The surface our binder covers is mostly helical, with a hydrophobic middle and arginines along its edges. It belongs to a phospholipase D-like domain-containing protein from Deinococcus, and the sequence may represent just one domain.

Target sequence: MRRLAALLLALTGSAHAAPYDDLLLALERAQRRILIFAPSLSDVVLAEAIRRARLDPNRTVQVRVLSVPFYTYQPKSVMLSLALAGVPVYEAQVPSTEGVVVVDDQGWRGDALGRRTHTPLRPMSPGEINRFLGWFRGRLSGANVLTQVEAFERLRKVTP

Starting design, a 63-residue minibinder: MKRERRVPVSENDPSSKEFSKLIKEAYKDPKEKEVVEKVGKEAGIRIEVEDGKVVKIYFVIVD

Folding the sequences together gives this model.
């Protein structure tokens, strides 16, 4: 009886408290902005949620991605797919290893954010978000940007 | 079951117009056409052709 009851509770809603699932829900509801720093971006679930938000004709969401140059990390279809969808992807040399995502007025950070699905995340305070926004904006200045045209050209070169 | 949706490439902003122009110009060369079709399939882009000419370009989203 106790094992069956625990199984039923797990099936009915235990996962909705996870911070990663909160991030995914925020992405689906985003109205104003999605700002992402990820040293590498290989999490296909996260990337597709971002792509859906950018392409949703019923939303006008400013989406920007900051990452480390692709030549240090193997280029992945996820990053090029985002750029092809019109997401500006910025490349800059940065020392941080922890990923950050800000969606509207919420933020999350985590060591594997951007790399792995369902990775542990920590919600950010408003002060942490404000500091990230200042840092993020400063890194965009002078960064190399991967436009739709440039993403198409890179994908042409790596597609067999 | 997953559901596909198609979202037309915007005709209203300069970046989207430039991207669409790139695809349309590539379709004039048979070798470039093959490359564009392969890249588009990999990147979730669908290209509709009528009478040998590109008429619509869509992003494909899977929910």

The structures and binding outcomes here are all predictions, with no measured affinities behind them.

At the start, the binder's first two helices meet around the target's Phe152, while its third strand lies across the target's Leu55, Leu84 and Ala85. Every edit is to the binder, and each design is built on, and compared with, the best design so far.

We begin with asparagine in place of Phe19 and glutamate in place of Ala43. Predicted binding is greatly reduced. Phe19, in the first helix, normally rests against the target's Leu84, Gln148 and Phe152, and Ala43, in the second, skims Leu84 and Leu155. Both edits bring polar groups to a greasy surface, so either could be responsible. No reliable bound structure emerges.

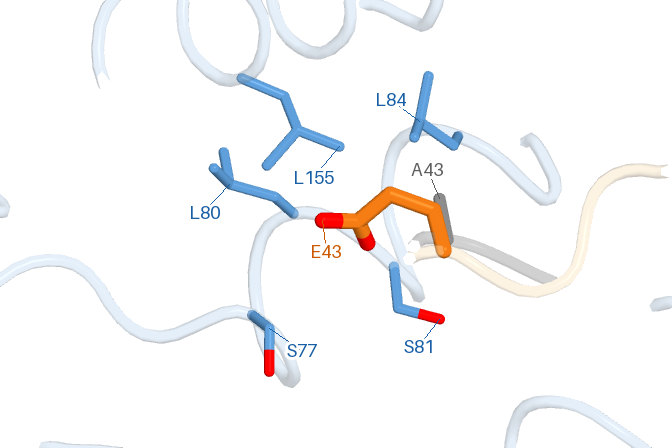
Glutamate in place of Ala43, overlaid on the earlier pose near the target's Ser81, Leu84 and Leu155, with the old side chain gray, the new one orange and the target's residues blue. Here and below, any dashes link polar atoms that lie close in one sampled model; the description keeps to bonds found in a majority of the models.

Next come asparagine in place of Ser15 and proline in place of Phe19, and predicted binding is reduced. Ser15 hydrogen-bonds to the target's Gln148 in the starting design. Proline removes the nearby aromatic ring and may distort the helix, though with the pose uncertain we cannot see what gives way.

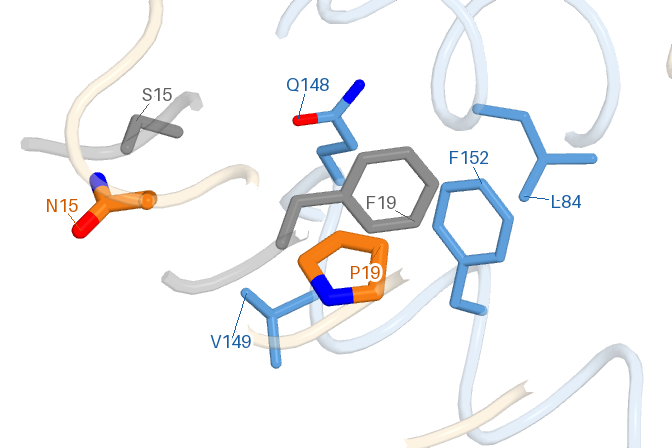
Proline in place of Phe19 and asparagine in place of Ser15, with the target's Leu84, Gln148, Val149 and Phe152.

Glycine in place of Val39, with glutamate in place of Asp63, reduces predicted binding. Val39 reaches from the second helix to the target's Phe152, Leu155, Arg156 and Thr159, whereas Asp63 only grazes Arg52. The model cannot place this binder with confidence; my suspicion falls on glycine, which leaves a gap and loosens helices.

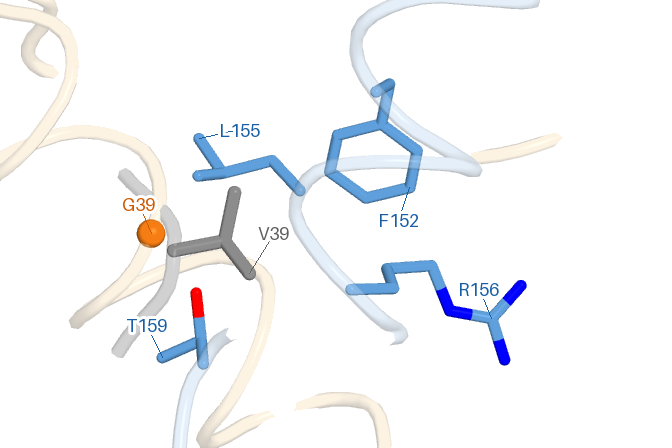
Glycine in place of Val39, overlaid on the earlier pose beside the target's Phe152, Leu155, Arg156 and Thr159.

Now take arginine in place of Phe59 and asparagine in place of Asp63. Predicted binding is reduced, and the pose is unresolved. Phe59, on the third strand, covers the target's Leu55, Leu84 and Ala85. A long, positive side chain may suit that patch poorly, particularly with the target's Arg51 nearby.

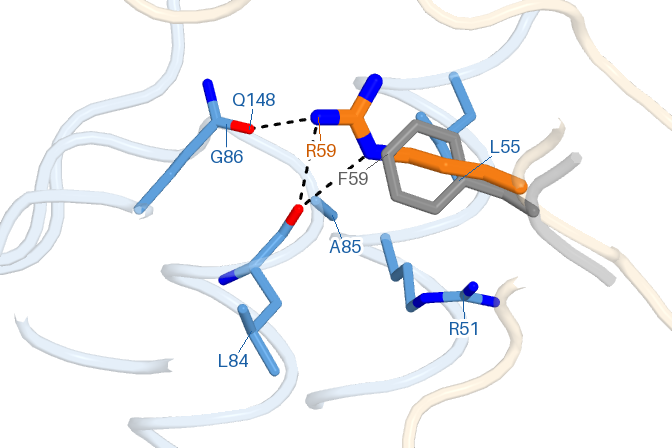
Arginine in place of Phe59, with the target's Arg51, Leu55, Leu84 and Ala85.

With methionine in place of Val36 and valine in place of Phe59, predicted binding is reduced. Both edits are hydrophobic, so shape may be the issue. Methionine could crowd the target's Phe152, which Val36 touches, or valine could fit the Leu55 patch badly. There is no dependable pose to settle it.

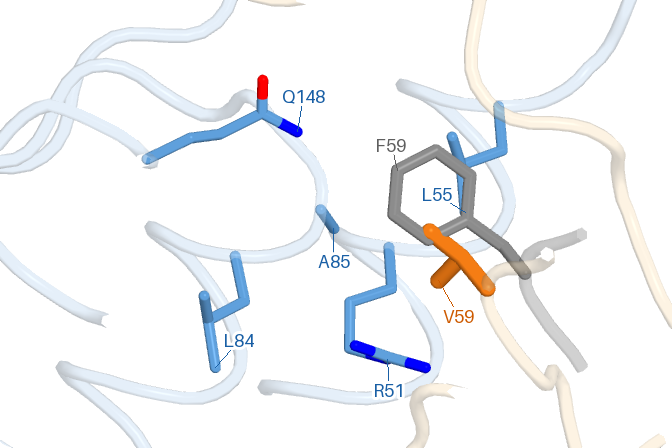
Valine in place of Phe59, with the target's Leu55, Leu84 and Ala85.

Consider glutamate in place of Phe19 and alanine in place of Lys38. Predicted binding is sharply reduced, with no clear docking. Lys38, in the second helix, lies along the target's Thr159 and Pro160 and hydrogen-bonds to the Pro160 backbone. Alanine cannot make that bond, and glutamate puts a charge where a ring met hydrophobic neighbours.

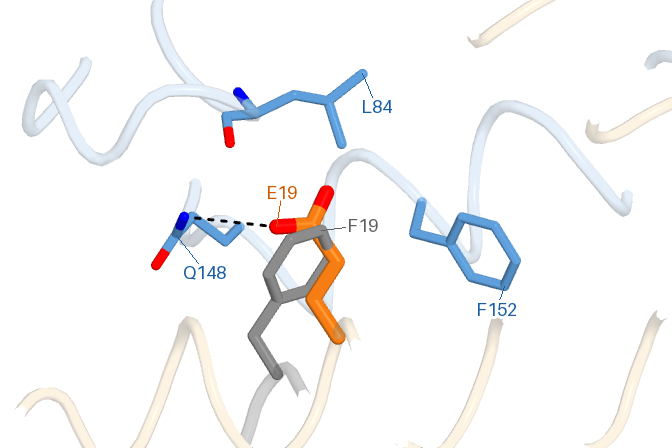
Glutamate in place of Phe19, with the target's Leu84, Gln148 and Phe152.

The next design has serine in place of Glu32, aspartate in place of Val35, tyrosine in place of Gly44 and leucine in place of Ile45. Predicted binding is greatly reduced. Originally, Glu32 forms a salt bridge with the target's Arg156, and Val35 leans on that same arginine. The Gly44 backbone hydrogen-bonds to the target's Arg51, and Ile45 meets Leu84. With so much disturbed and no trustworthy pose, we cannot single out a cause.

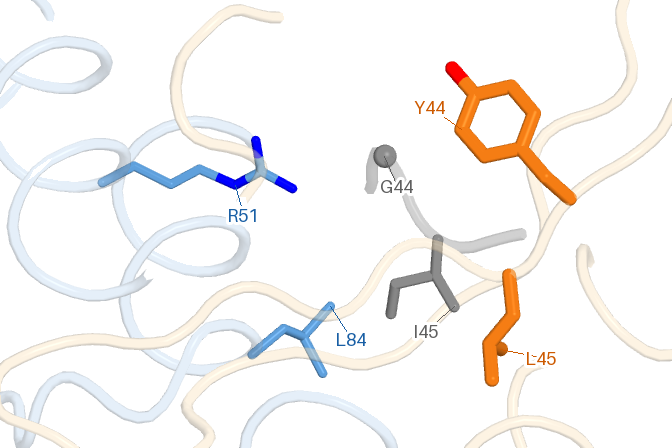
Tyrosine in place of Gly44 and leucine in place of Ile45, overlaid on the earlier pose by the target's Arg51 and Leu84.

Proline in place of Ser16 and valine in place of Lys38 leave predicted binding much reduced. Ser16 only brushes the target's Gln148, but proline could alter the start of the first helix. Valine cannot supply lysine's bond to the target's Pro160. The binder's placement is again doubtful.

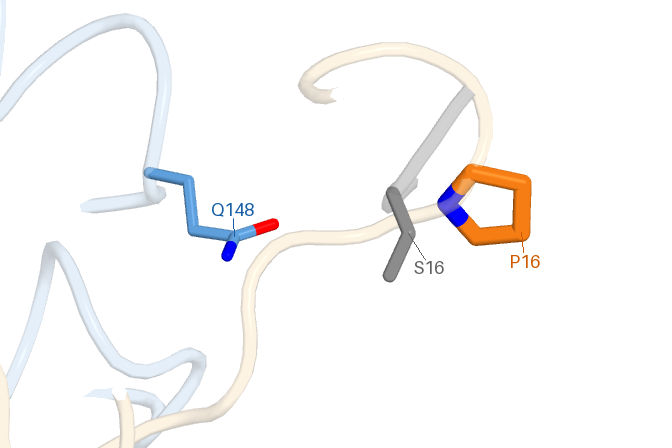
Proline in place of Ser16, overlaid on the earlier pose near the target's Gln148.

What about alanine in place of Ser15 and leucine in place of Phe59? Predicted binding is reduced. Alanine lacks the hydroxyl for bonding to the target's Gln148, and leucine puts a branched group against Leu55 where a flat one lay. Either might matter, and no convincing pose is found.

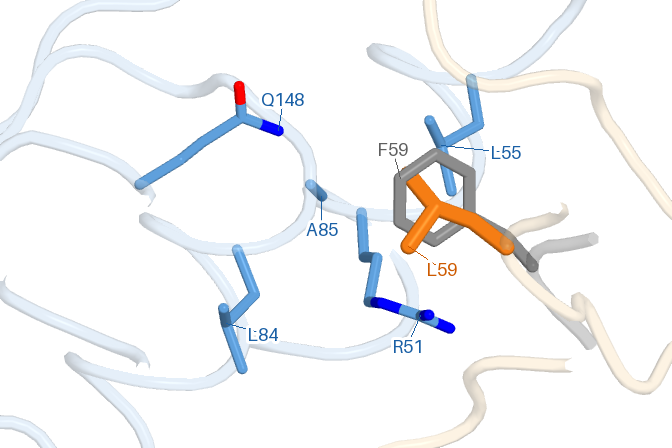
Leucine in place of Phe59, with the target's Leu55, Leu84 and Ala85.

Now a single edit, leucine in place of Ala26: predicted binding is improved. Alanine, in the first helix, makes no lasting contact, but leucine reaches the target's Phe152, presumably filling space beside its ring. The binder's Ser16 also gains a hydrogen bond to Gln148. This becomes the best design so far.

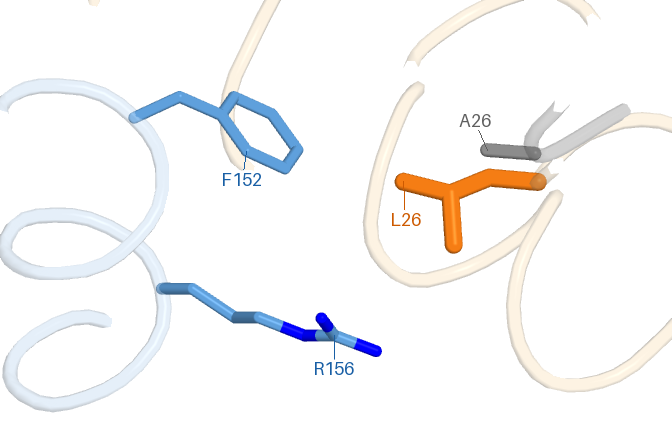
Leucine in place of Ala26, with the target's Phe152 and Arg156.

To that we add tyrosine in place of Leu22 and alanine in place of Arg46, which improves predicted binding. Where leucine met only the target's Phe152, tyrosine spans Val149, Phe152 and Glu153 and hydrogen-bonds to Glu153. The binder's Phe19 picks up Val149 too. Position 46 stays off the interface, so tyrosine is the likelier contributor, although it is not tested alone. Both edits are carried forward.

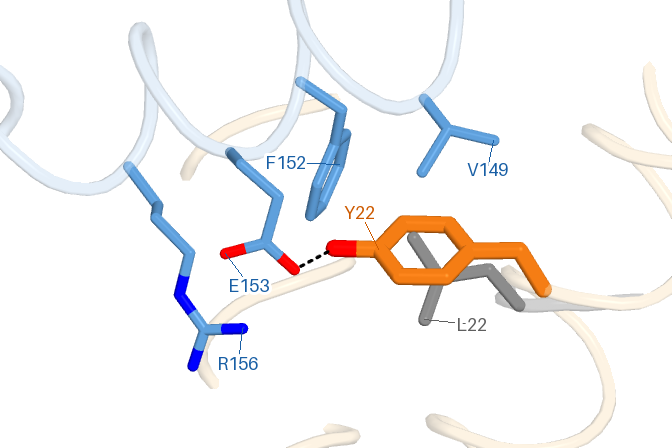
Tyrosine in place of Leu22, with the target's Val149, Phe152 and Glu153.

Then we have alanine in place of Ile23, glutamate in place of Val35, serine in place of Gly44 and valine in place of Phe59. Predicted binding is heavily reduced, and the complex is poorly defined. The edits trim hydrophobic side chains facing the target's Phe152, Arg156 and Leu55, and replace the loop glycine that bonds to Arg51. The costs may well add up.

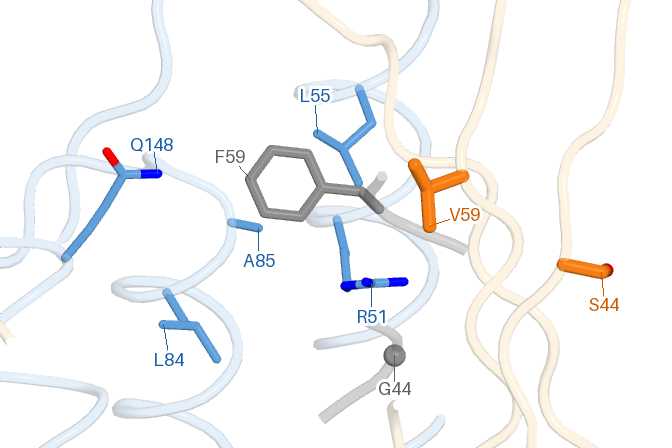
Valine in place of Phe59 and serine in place of Gly44, overlaid on the earlier pose by the target's Arg51, Leu55 and Leu84.

Another design combines aspartate in place of Ser15, lysine in place of Glu42, histidine in place of Phe59 and isoleucine in place of Val62. Predicted binding is improved. Aspartate sits against the target's Thr147 and Gln148 and bonds to the Gln148 backbone, plausibly capping the start of that helix. Histidine keeps Leu55 and Ala85 but gives up Leu84. Lys42 only skirts the target, and Ile62 stays clear. Meanwhile, the binder's Leu26 loses Phe152, and its Ala43 loses a backbone bond to Arg51. The mixed contacts do not fully explain the gain, but all four edits stay.

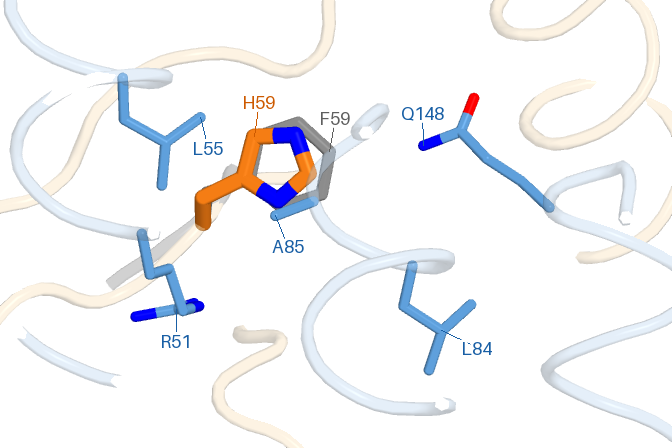
Histidine in place of Phe59, with the target's Leu55, Leu84 and Ala85.

From there, take glutamate in place of Asp15, isoleucine in place of Glu18, leucine in place of Phe19 and leucine in place of Lys38. Predicted binding is greatly reduced. The longer Glu15 loses the bond to the target's Gln148 backbone, Leu19 falls short of Leu84, and Leu38 keeps Thr159 but loses Pro160. Position 18 remains marginal. Seemingly mild edits remove several anchors at once.

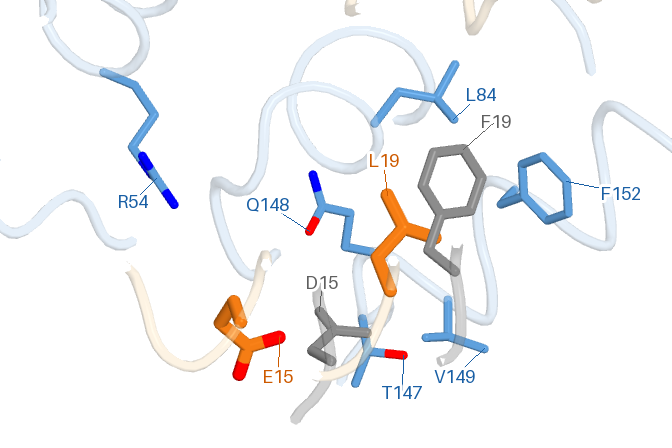
Leucine in place of Phe19 and glutamate in place of Asp15, with the target's Leu84, Thr147, Gln148 and Phe152.

With phenylalanine in place of Val9 and valine in place of Ile61, predicted binding is improved. The ring extends from a previously uninvolved loop position to the target's Gln148, which may explain the gain. Val61 retains Leu55 and lets go of Arg52. Elsewhere, the binder's Lys42 gains Leu155, while Ser16 loses a backbone bond to Gln148 and Val36 eases off Phe152. This is now the best design so far.

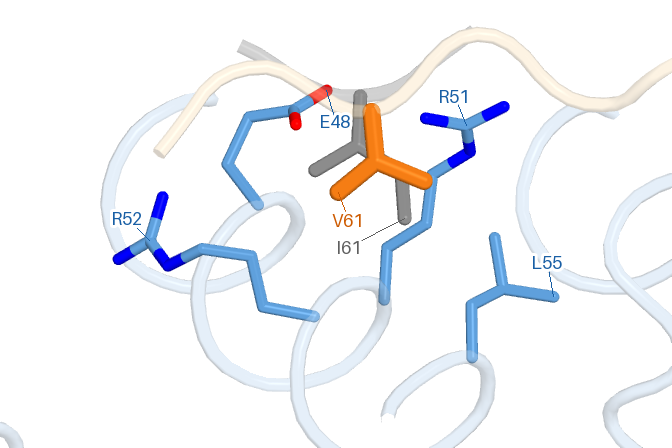
Valine in place of Ile61, with the target's Arg52 and Leu55.

Threonine in place of Val7 and isoleucine in place of Val36 leave predicted binding essentially unchanged. Before and after, these positions only brush the target's Leu55 and Phe152, respectively. The binder's Ala43 gains Leu84 as Lys38 loses Thr159. We keep neither edit.

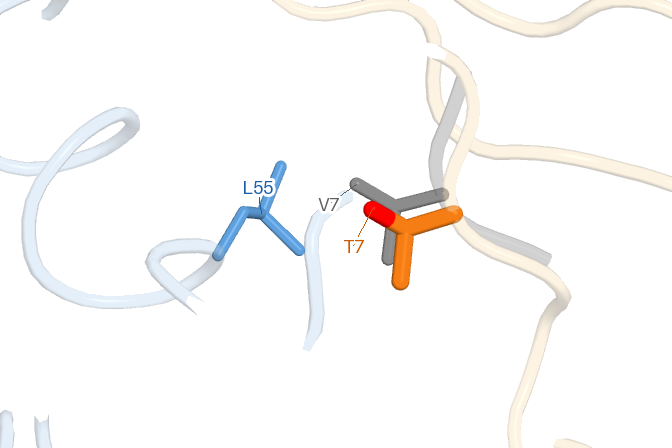
Threonine in place of Val7, beside the target's Leu55.

For tryptophan in place of Tyr22, predicted binding is about the same. Tryptophan covers the target's Val149, Phe152 and Glu153 without tyrosine's hydrogen bond, and the binder's Lys42 gains Thr159. Aromatic coverage may therefore matter more than that bond. Tyrosine stays.

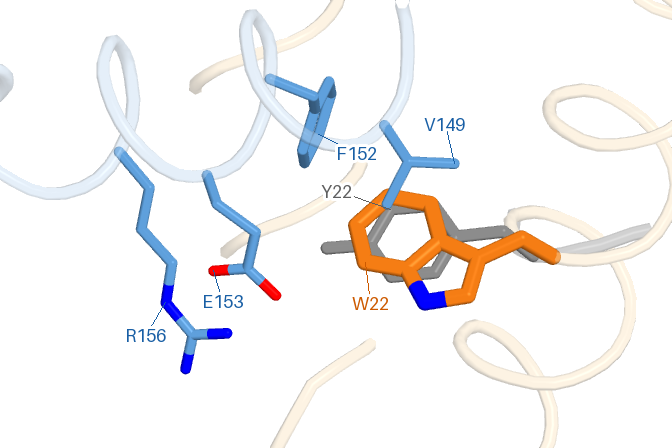
Tryptophan in place of Tyr22, with the target's Val149, Phe152 and Glu153.

Isoleucine in place of Lys42, together with asparagine in place of His59, leaves predicted binding little changed. Isoleucine keeps the target's Leu155 and adds Thr159. Asparagine keeps Leu55 and Ala85 and bonds to the Leu84 backbone, so a ring is apparently optional here. The binder's Val7 and Val36 also make firmer contact, yet these additions bring no clear benefit, and neither edit is kept.

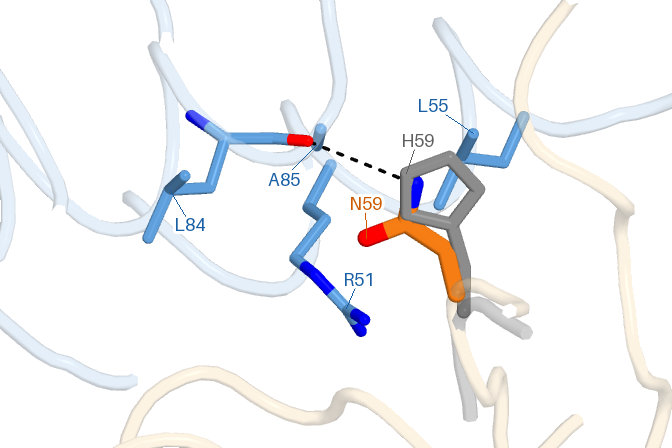
Asparagine in place of His59, with the target's Leu55, Leu84 and Ala85.

The best design overall, then, carries Phe9, Asp15, Tyr22, Leu26, Lys42, Ala46, His59, Val61 and Ile62. Its predicted binding is greatly improved over the start, and its interface is modelled with confidence.

Final sequence: MKRERRVPFSENDPDSKEFSKYIKELYKDPKEKEVVEKVGKKAGIAIEVEDGKVVKIYHVVID

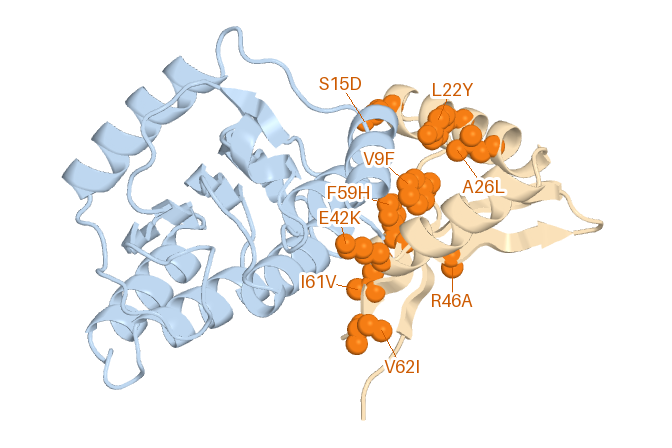
The whole final complex, with the target pale blue, the binder pale orange and side chains that differ from the start as orange spheres.

So what does this target want? The predictions favor a hydrophobic collar around its Phe152, built from the binder's Phe19, tyrosine or tryptophan at 22, Ile23 and Val39. Leucine at 26 helps when introduced, though its contact later fades. Around the target's Gln148, they favor designs with a short hydrogen-bonding residue at 15, notably aspartate, and a ring at 9.

At the edges, the favored designs keep the binder's Glu32 and Val35 against the target's Arg156, Lys38 reaching the Pro160 backbone, and backbone bonds from Gly44 and Val60 to Arg51. Beside the target's Leu55, binder position 59 accommodates phenylalanine, histidine or asparagine, while designs with valine, leucine or arginine there fare worse.

The predictions argue against replacing Phe19, Lys38 or Gly44, stripping Val39 of its side chain, putting an acid at 35, or putting proline in the first helix. Those warnings all come from combined edits, so each is less certain than the overall pattern.